# Minibinder mutations against a Deinococcus pentapeptide repeat protein

The binder covered the N-terminal end of a pentapeptide repeat-containing protein from Deinococcus, a surface of short strands and loops where hydrophobic side chains lay beside charged ones. The target sequence may represent a single domain of that protein.

Target sequence: MSGARLEDAALERVQFTDCRLLGLQAAHARLRHVALTRVPAPLSVWVKADAVHLRLDDCDLTEAVFMDADLPGLILRACRLPRTDLRGARLAGADLRSSDLRGLRVTPRELEGVTVDATQLPDLAHLLGVRVGESLPDPDALP

Starting binder, 92 residues: PEEVEWEATLIQYPDGSFLLTDDDGSSVTADDVEALNSFLRAMGLPLTDLAPGQEATLRDPDGDPDIIYLARAEPLDDDRVIRLIKKVRLPR

Modelled complex:
Amino acid sequence: MSGARLEDAALERVQFTDCRLLGLQAAHARLRHVALTRVPAPLSVWVKADAVHLRLDDCDLTEAVFMDADLPGLILRACRLPRTDLRGARLAGADLRSSDLRGLRVTPRELEGVTVDATQLPDLAHLLGVRVGESLPDPDALP
Amino acid sequence: PEEVEWEATLIQYPDGSFLLTDDDGSSVTADDVEALNSFLRAMGLPLTDLAPGQEATLRDPDGDPDIIYLARAEPLDDDRVIRLIKKVRLPR
């Protein structure tokens, strides 16, 4: 499946598993009920994509770009997002729990209404200008 | 000599769903023929409307004169149809 080109394409009710989609061109793609599982898609381009109910499980999105994409209900599970660019994306109702958010390029505006879990919050603290330190020892737990 | 660059199998199940697997380990499922056709168009794969027992040779949709697609459909069992698809580079 390498060499797939989704620019301006429309996909519905299709599930990709173990497909290698490095550098995927998906600008302006329209996706409905599409799932990707164990799909390496580094350097992929999703600019102005329109995807409803898109789910990615265990995918590599290193340096992928989602500028101006409309991604309501996006689900990212167990994904790796270093330098993945979500700035300008619309993420209404998105759920990012269990994904690695280190190095994610995003602003607080894109994160409004997005679900994360508590373990991911330290990776987002820099958006508020705060630093995350290690927990101090509990005095009662010291020997 | 002809060179097979890619090959895949496409299984059609009784509930109307499809499974495509290729020689590179990729898997694609589609819920019905409409979903399958959305995938085939997006991937630039030649559409094939083959009944069991039929074969076709299809041109490359990107216009490469050295590329053809060979497809055949067979009954896999009473309830399923299998389609074998090969992308072949012709000798110069």

Every structure and every effect on binding described here came from a computational model's assessment of the interface, and none was measured.

The binder's third strand paired with the target's backbone around Gln15 and Thr17. Its first helix lay over the target's Met1, Ala4, Leu11, Val14 and Phe16, and its acidic residues reached the target's Arg13 and Arg20. Each mutant was made from, and compared with, the best design up to that point, called the incumbent. All mutations were in the binder.

## A35E + F39R

A35E + F39R was predicted to be very harmful. In the incumbent, the binder's Ala35 rested against target Arg13, and its Phe39 covered target Met1, Val14 and Phe16. The mutant could not be placed confidently on the target. Putting a charged arginine on that hydrophobic patch was a plausible cause, although the glutamate may have contributed.

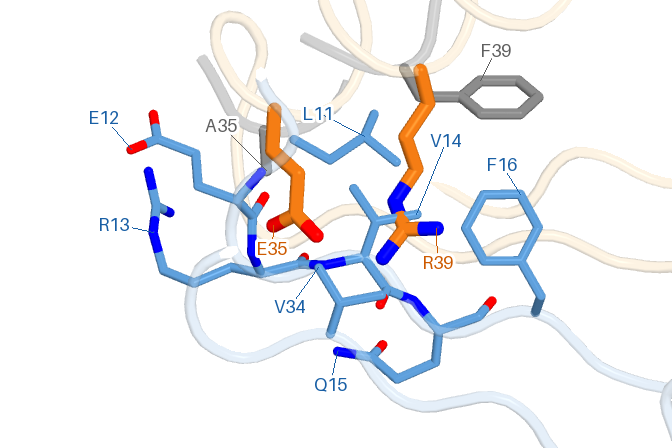
F39R and A35E overlaid on the incumbent's pose near target Arg13, Val14 and Phe16, with old side chains gray, new ones orange and target residues blue. Dashes in these pictures mark polar contacts in a single prediction; the text goes by what most predictions agree on, which may be fewer bonds.

## D24F + S38T

The prediction for D24F + S38T was also strongly harmful. The binder's Asp24 had made a salt bridge and a backbone hydrogen bond with target Arg20, whereas phenylalanine found no lasting contact. At binder position 38, threonine kept the hydrogen bond to the backbone of target Glu12 but leaned on that residue instead of target Leu11. Either loss could have mattered.

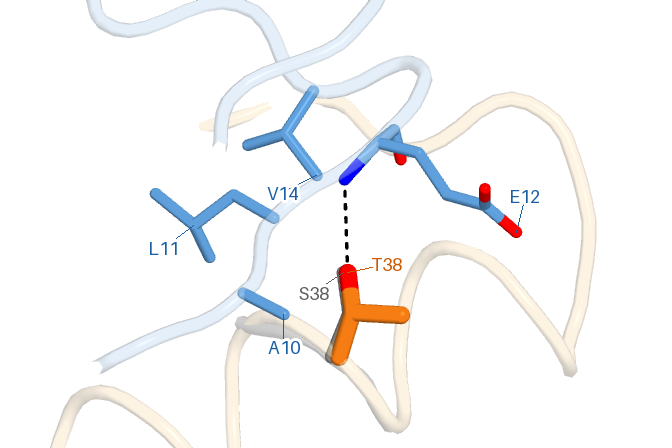
S38T beside target Leu11 and Glu12.

## T29V + A30T

T29V + A30T was predicted to do considerable harm. Valine preserved the binder's backbone pairing with target Gln15 but lost the additional hydrogen bond made by Thr29. Binder Thr30, replacing an alanine with only marginal contact, bonded to the backbone of target Arg13 and touched target Val14.

Nearby, binder Asp31 gained a salt bridge to target Arg13, but binder Asp32 came close to the like charge of target Glu12. Binder Ala35 moved from target Arg13 to Leu11, and binder Ser38 lost its hold on target Leu11 and Glu12. The new contacts apparently did not pay for this rearrangement.

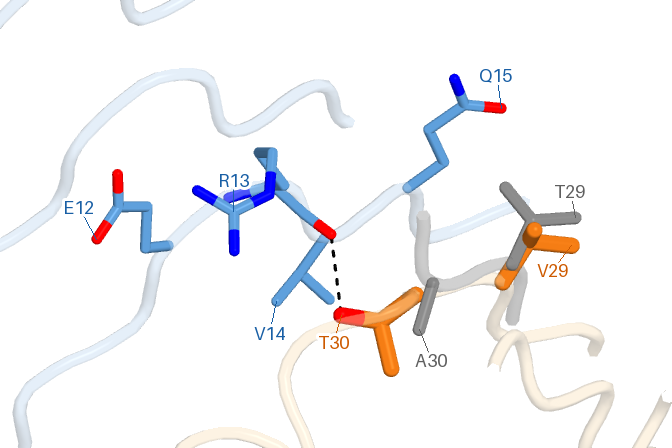
T29V and A30T with target Arg13, Val14 and Gln15.

## D32E + A35V + A42S

For D32E + A35V + A42S, the modelled effect was severely harmful. The binder's Asp32 and Ala35 had both met target Arg13, and its Ala42 had sat on target Leu11. No reliable binding pose emerged. The substitutions were modest, but a longer acid, a branched residue in a tight helical site and a hydroxyl against leucine could each have disturbed the fit.

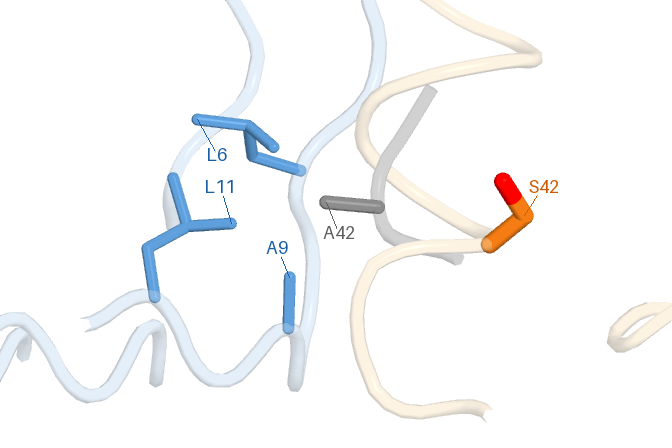
A42S near target Leu6, Ala9 and Leu11.

## D32N + A35K + F39N

D32N + A35K + F39N came out as highly harmful in the prediction, and its placement was uncertain. It removed the charge behind binder Asp32's salt bridge to target Arg13 and put a positive lysine where Ala35 had touched that arginine. It also exchanged the ring covering target Met1, Val14 and Phe16 for a small polar group. All were chemically plausible liabilities.

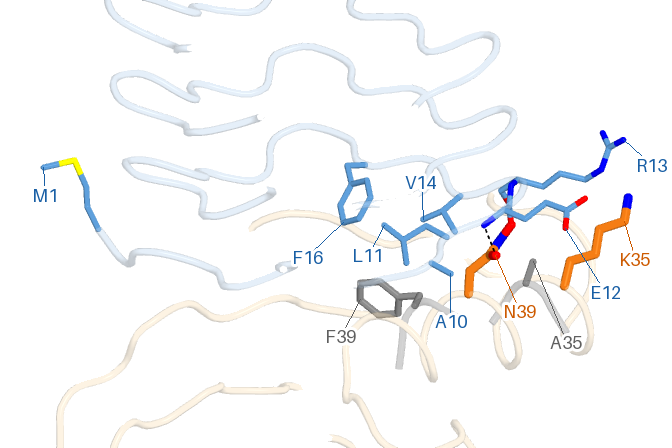
F39N and A35K near target Met1, Arg13, Val14 and Phe16.

## S17T + T29I + L47P

S17T + T29I + L47P was predicted to be harmless, performing about as well as the incumbent without replacing it. Binder positions 17 and 47 had no consistent target contact before or after. Isoleucine at binder position 29 kept the backbone pairing with target Gln15 and gave up threonine's extra hydrogen bond. That bond therefore seemed dispensable, and its loss alone was unlikely to explain the earlier valine mutant.

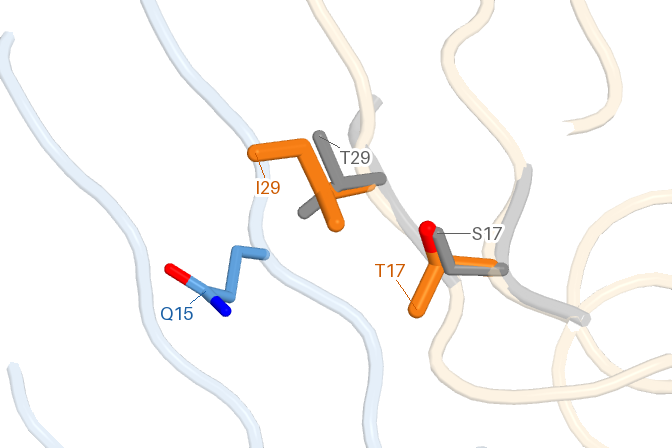
T29I and S17T, with target Gln15 shown.

## G25L + E34Q + F39Y

A large harmful effect was computed for G25L + E34Q + F39Y, which yielded no trustworthy pose. The binder's Gly25 had only grazed target Thr17 and Asp18, and leucine may have been too bulky there. Neutralizing binder Glu34 removed a possible repulsion from target Glu12, but also the charge that paired with target Arg13. Tyrosine added a hydroxyl to a ring that had faced hydrophobic residues. These effects could not be separated.

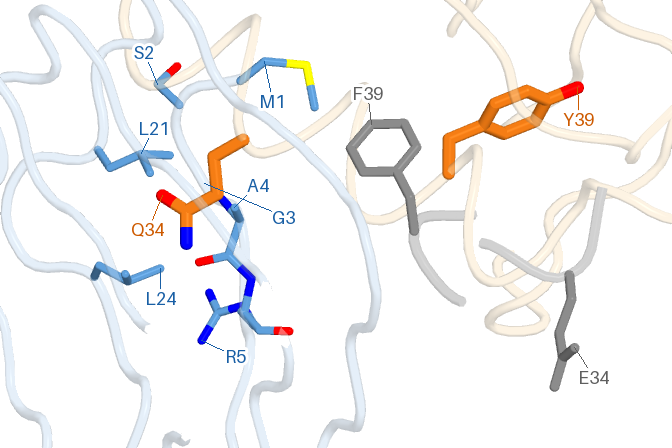
F39Y and E34Q superimposed on the incumbent's pose, with target Met1, Ala4, Arg5 and Leu21.

## T29S + A42Q

T29S + A42Q was predicted to be very harmful, and the model could not settle on a complex. Serine retained a hydroxyl at the binder position facing target Gln15 but lacked the branching that favors a strand. Glutamine put a long polar side chain where binder Ala42 had fitted against target Leu11, possibly crowding the helix.

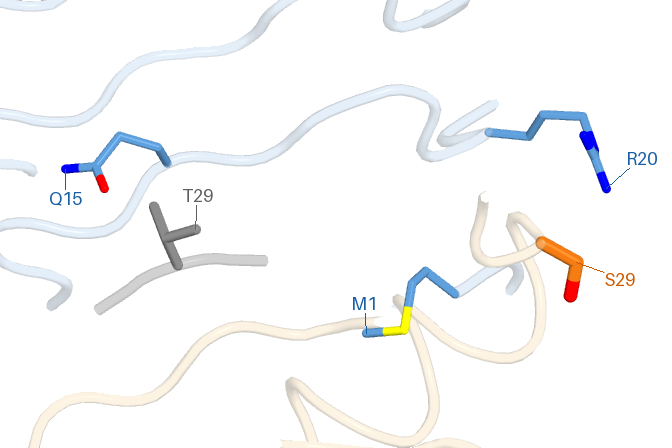
T29S superimposed on the incumbent's pose, with target Met1, Gln15 and Arg20.

## T29E + A30E + S38R

With T29E + A30E + S38R, the predicted harm was again large and no dependable pose remained. Adjacent negative charges entered the binder strand that paired with target Gln15. Arginine replaced binder Ser38, which had nestled against target Leu11 while bonding to the backbone of target Glu12. A weaker strand or an overfilled helical site might have been responsible.

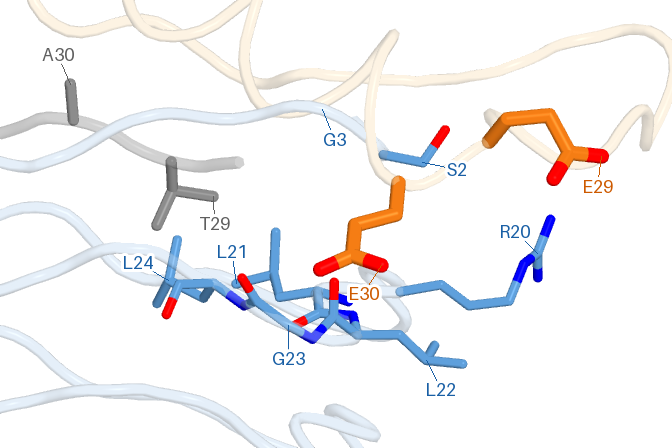
A30E and T29E overlaid on the incumbent's pose, with target Ser2, Gly3, Arg20 and Leu21.

## T29L + S38F

The model rated T29L + S38F as strongly harmful and gave it no convincing position on the target. Phenylalanine might have seemed a good partner for target Leu11, but it was far larger than binder Ser38 and had no hydroxyl for the backbone of target Glu12. Leucine, opposite target Gln15, also favors strands less than threonine does.

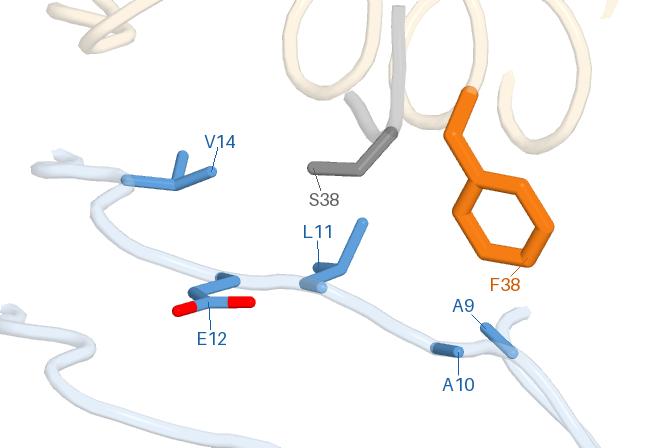
S38F beside target Leu11, Glu12 and Val14.

## A30I + D32S

A30I + D32S was predicted to be harmful, though less so than the preceding mutant. Binder Ile30 reached target Val14, while serine at binder position 32 lost the salt bridge to target Arg13. The hydrogen bond from binder Thr29 to target Gln15 disappeared, as did binder Ser38's contacts with target Leu11 and Glu12. Ser38 had also been displaced in the mutant carrying A30T, suggesting that bulk at position 30 unsettled the helix.

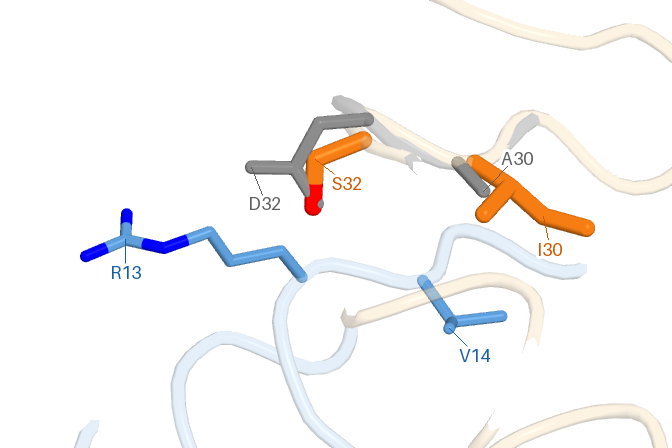
A30I and D32S next to target Arg13 and Val14.

## S27V + D31Q

S27V + D31Q was likewise harmful in the model, despite little visible change. Binder Val27 kept the backbone pairing with target Thr17 but lost serine's close fit against it. Binder Gln31 met target Arg13 just as aspartate had, backbone hydrogen bond included. Removing a negative charge near the arginine may have mattered, but the contacts did not clearly explain the result.

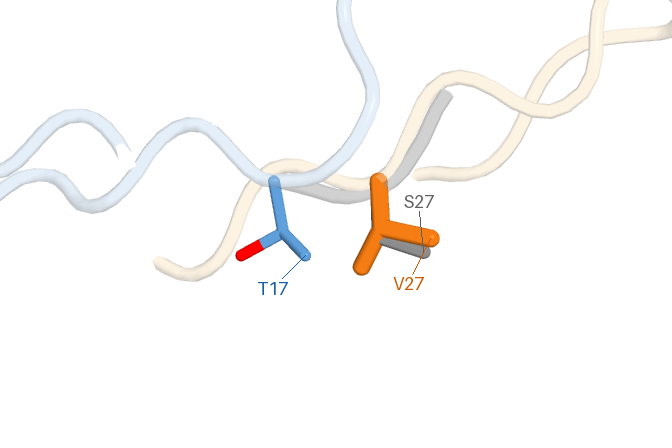
S27V opposite target Thr17.

## D32Y + A35Y

Predicted to be severely harmful, D32Y + A35Y had no credible bound pose. Large rings replaced the binder acid that paired with target Arg13 and the alanine that lay against it. Lost charge and crowding around the arginine were both likely explanations.

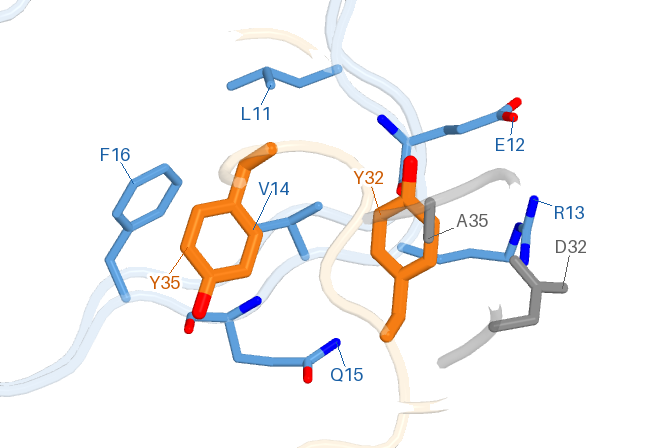
A35Y and D32Y laid over the incumbent's pose near target Glu12, Arg13 and Val14.

## M43F + P91L

M43F + P91L was predicted to be helpful and became the incumbent. The binder's Met43 had touched target Met1 and Ala4. Phenylalanine kept those contacts and extended to target Leu6 and Phe16, as a broad, rigid ring could on a hydrophobic patch. Binder position 91 had no persistent target contact with either residue. The ring was thus the likelier source of the gain, although it was not tested alone.

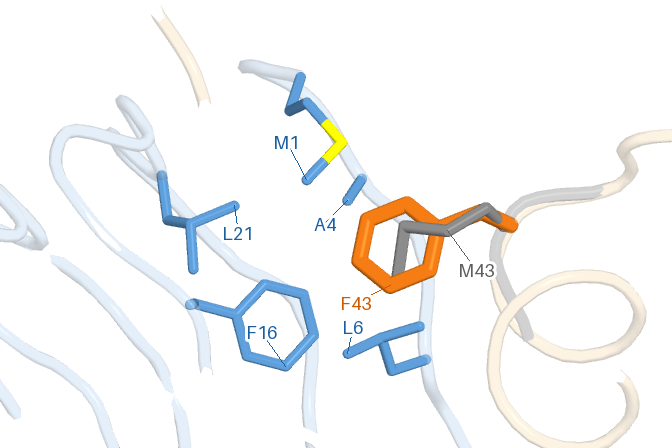
M43F among target Met1, Ala4, Leu6 and Phe16.

## S26R + S38R + F43L

Against the new incumbent, S26R + S38R + F43L was predicted to be very harmful and could not be positioned reliably. Long, charged side chains replaced binder Ser26, which had touched target Cys19, and binder Ser38, beside target Leu11 and Glu12. Leucine also offered less surface than phenylalanine to the patch around target Leu6 and Phe16.

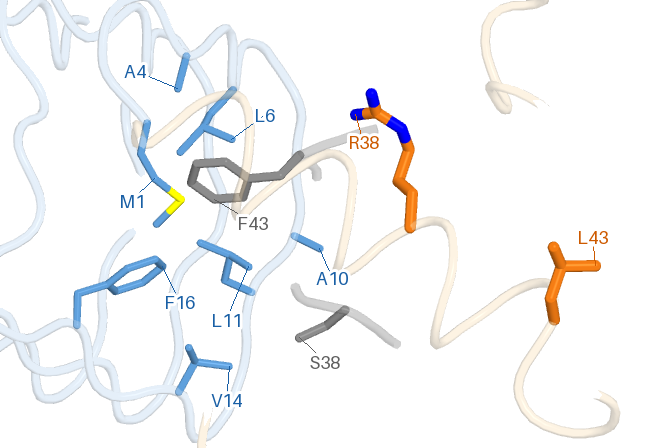
F43L and S38R overlaid on the incumbent's pose near target Met1, Leu6, Leu11 and Phe16.

## S27T + D31E

S27T + D31E proved highly harmful in the prediction, leaving the pose in doubt. The binder's Ser27 and Asp31 had made backbone hydrogen bonds with target Thr17 and Arg13, respectively. Both substitutions were conservative, and the old contacts offered no clear explanation. Since glutamate preserved the charge, charge alone could not account for both mutants at these positions.

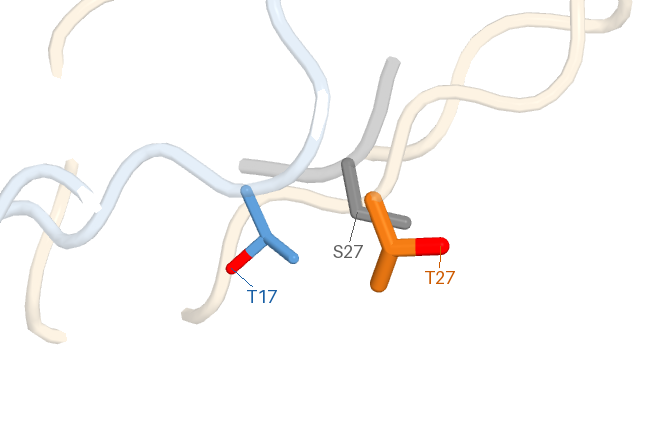
S27T on the incumbent's pose, opposite target Thr17.

## D24S + A42N

The computed effect of D24S + A42N was strongly harmful. In this incumbent, binder Asp24 only brushed target Arg20, and serine made no stable contact. Binder Asn42 left alanine's partner, target Leu11, to touch target Leu6 and Ala9 and bond to the backbone of target Ala10. Binder Ser26 also gained a hydrogen bond to the backbone of target Asp18. These polar contacts may have been a poor exchange for the snug fit on the leucine.

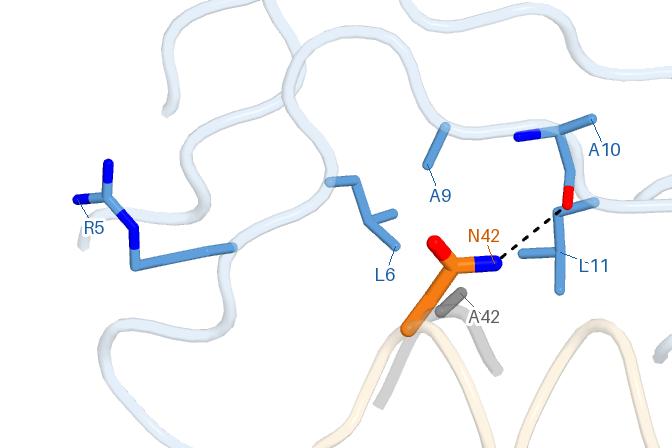
A42N near target Leu6, Ala9, Ala10 and Leu11.

## T29I + L47R + L84F

T29I + L47R + L84F was predicted to be helpful and replaced the incumbent. Binder Ile29 again kept the backbone pairing with target Gln15 without threonine's extra hydrogen bond. Binder positions 47 and 84 had no sustained target contact before or after, while binder Ser26 regained a contact with target Met1 seen in the starting design. The contacts explained little of the gain. T29I had earlier been part of a harmless mutant, so an indirect effect of the other mutations was possible.

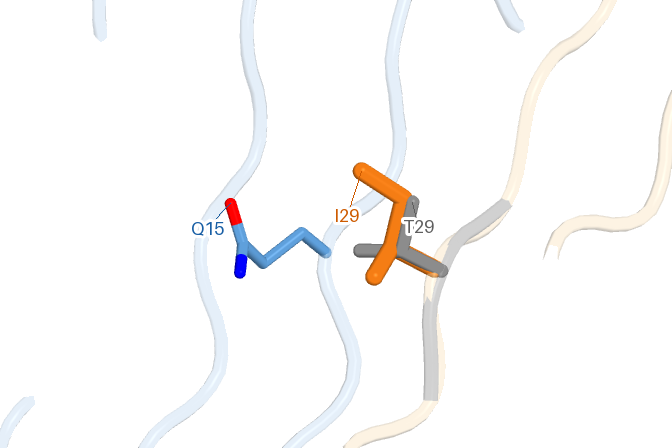
T29I opposite target Gln15.

## The resulting design

The best design overall carried M43F + P91L and T29I + L47R + L84F. It was predicted to bind better than the starting design, with a confidently modelled interface.

Final binder: PEEVEWEATLIQYPDGSFLLTDDDGSSVIADDVEALNSFLRAFGLPRTDLAPGQEATLRDPDGDPDIIYLARAEPLDDDRVIRFIKKVRLLR

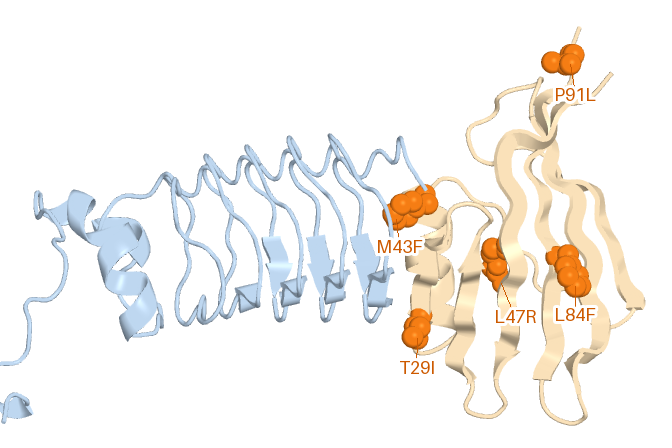
The whole final complex, with the target pale blue, the binder pale orange and side chains that differ from the start as orange spheres.

## What the predictions favored at this surface

Mutations were always tested in groups, so preferences at individual positions remained inferences. The predictions favored a binder strand paired with the target's backbone through binder positions 27, 29 and 31. Serine was preferred at 27 and aspartate at 31, while 29 accepted threonine or isoleucine. Between these, binder Val28 supplied a hydrophobic partner for target Phe16.

On the helix, the favored design had phenylalanines at binder positions 39 and 43, together covering target Met1, Ala4, Leu6 and Phe16. Small residues suited the close approaches: binder Ala35 against target Arg13, Ser38 against target Leu11 and the Glu12 backbone, and Ala42 against target Leu11. Binder Asp32 and Glu34 provided the negative charge for target Arg13.

The predictions argued against polar or charged groups on the hydrophobic patch, removal of the acids around target Arg13, and added bulk at binder positions 30, 35, 38 and 42. New hydrogen bonds were no guarantee of a predicted gain when they came at the expense of the helix's fit on target Leu11.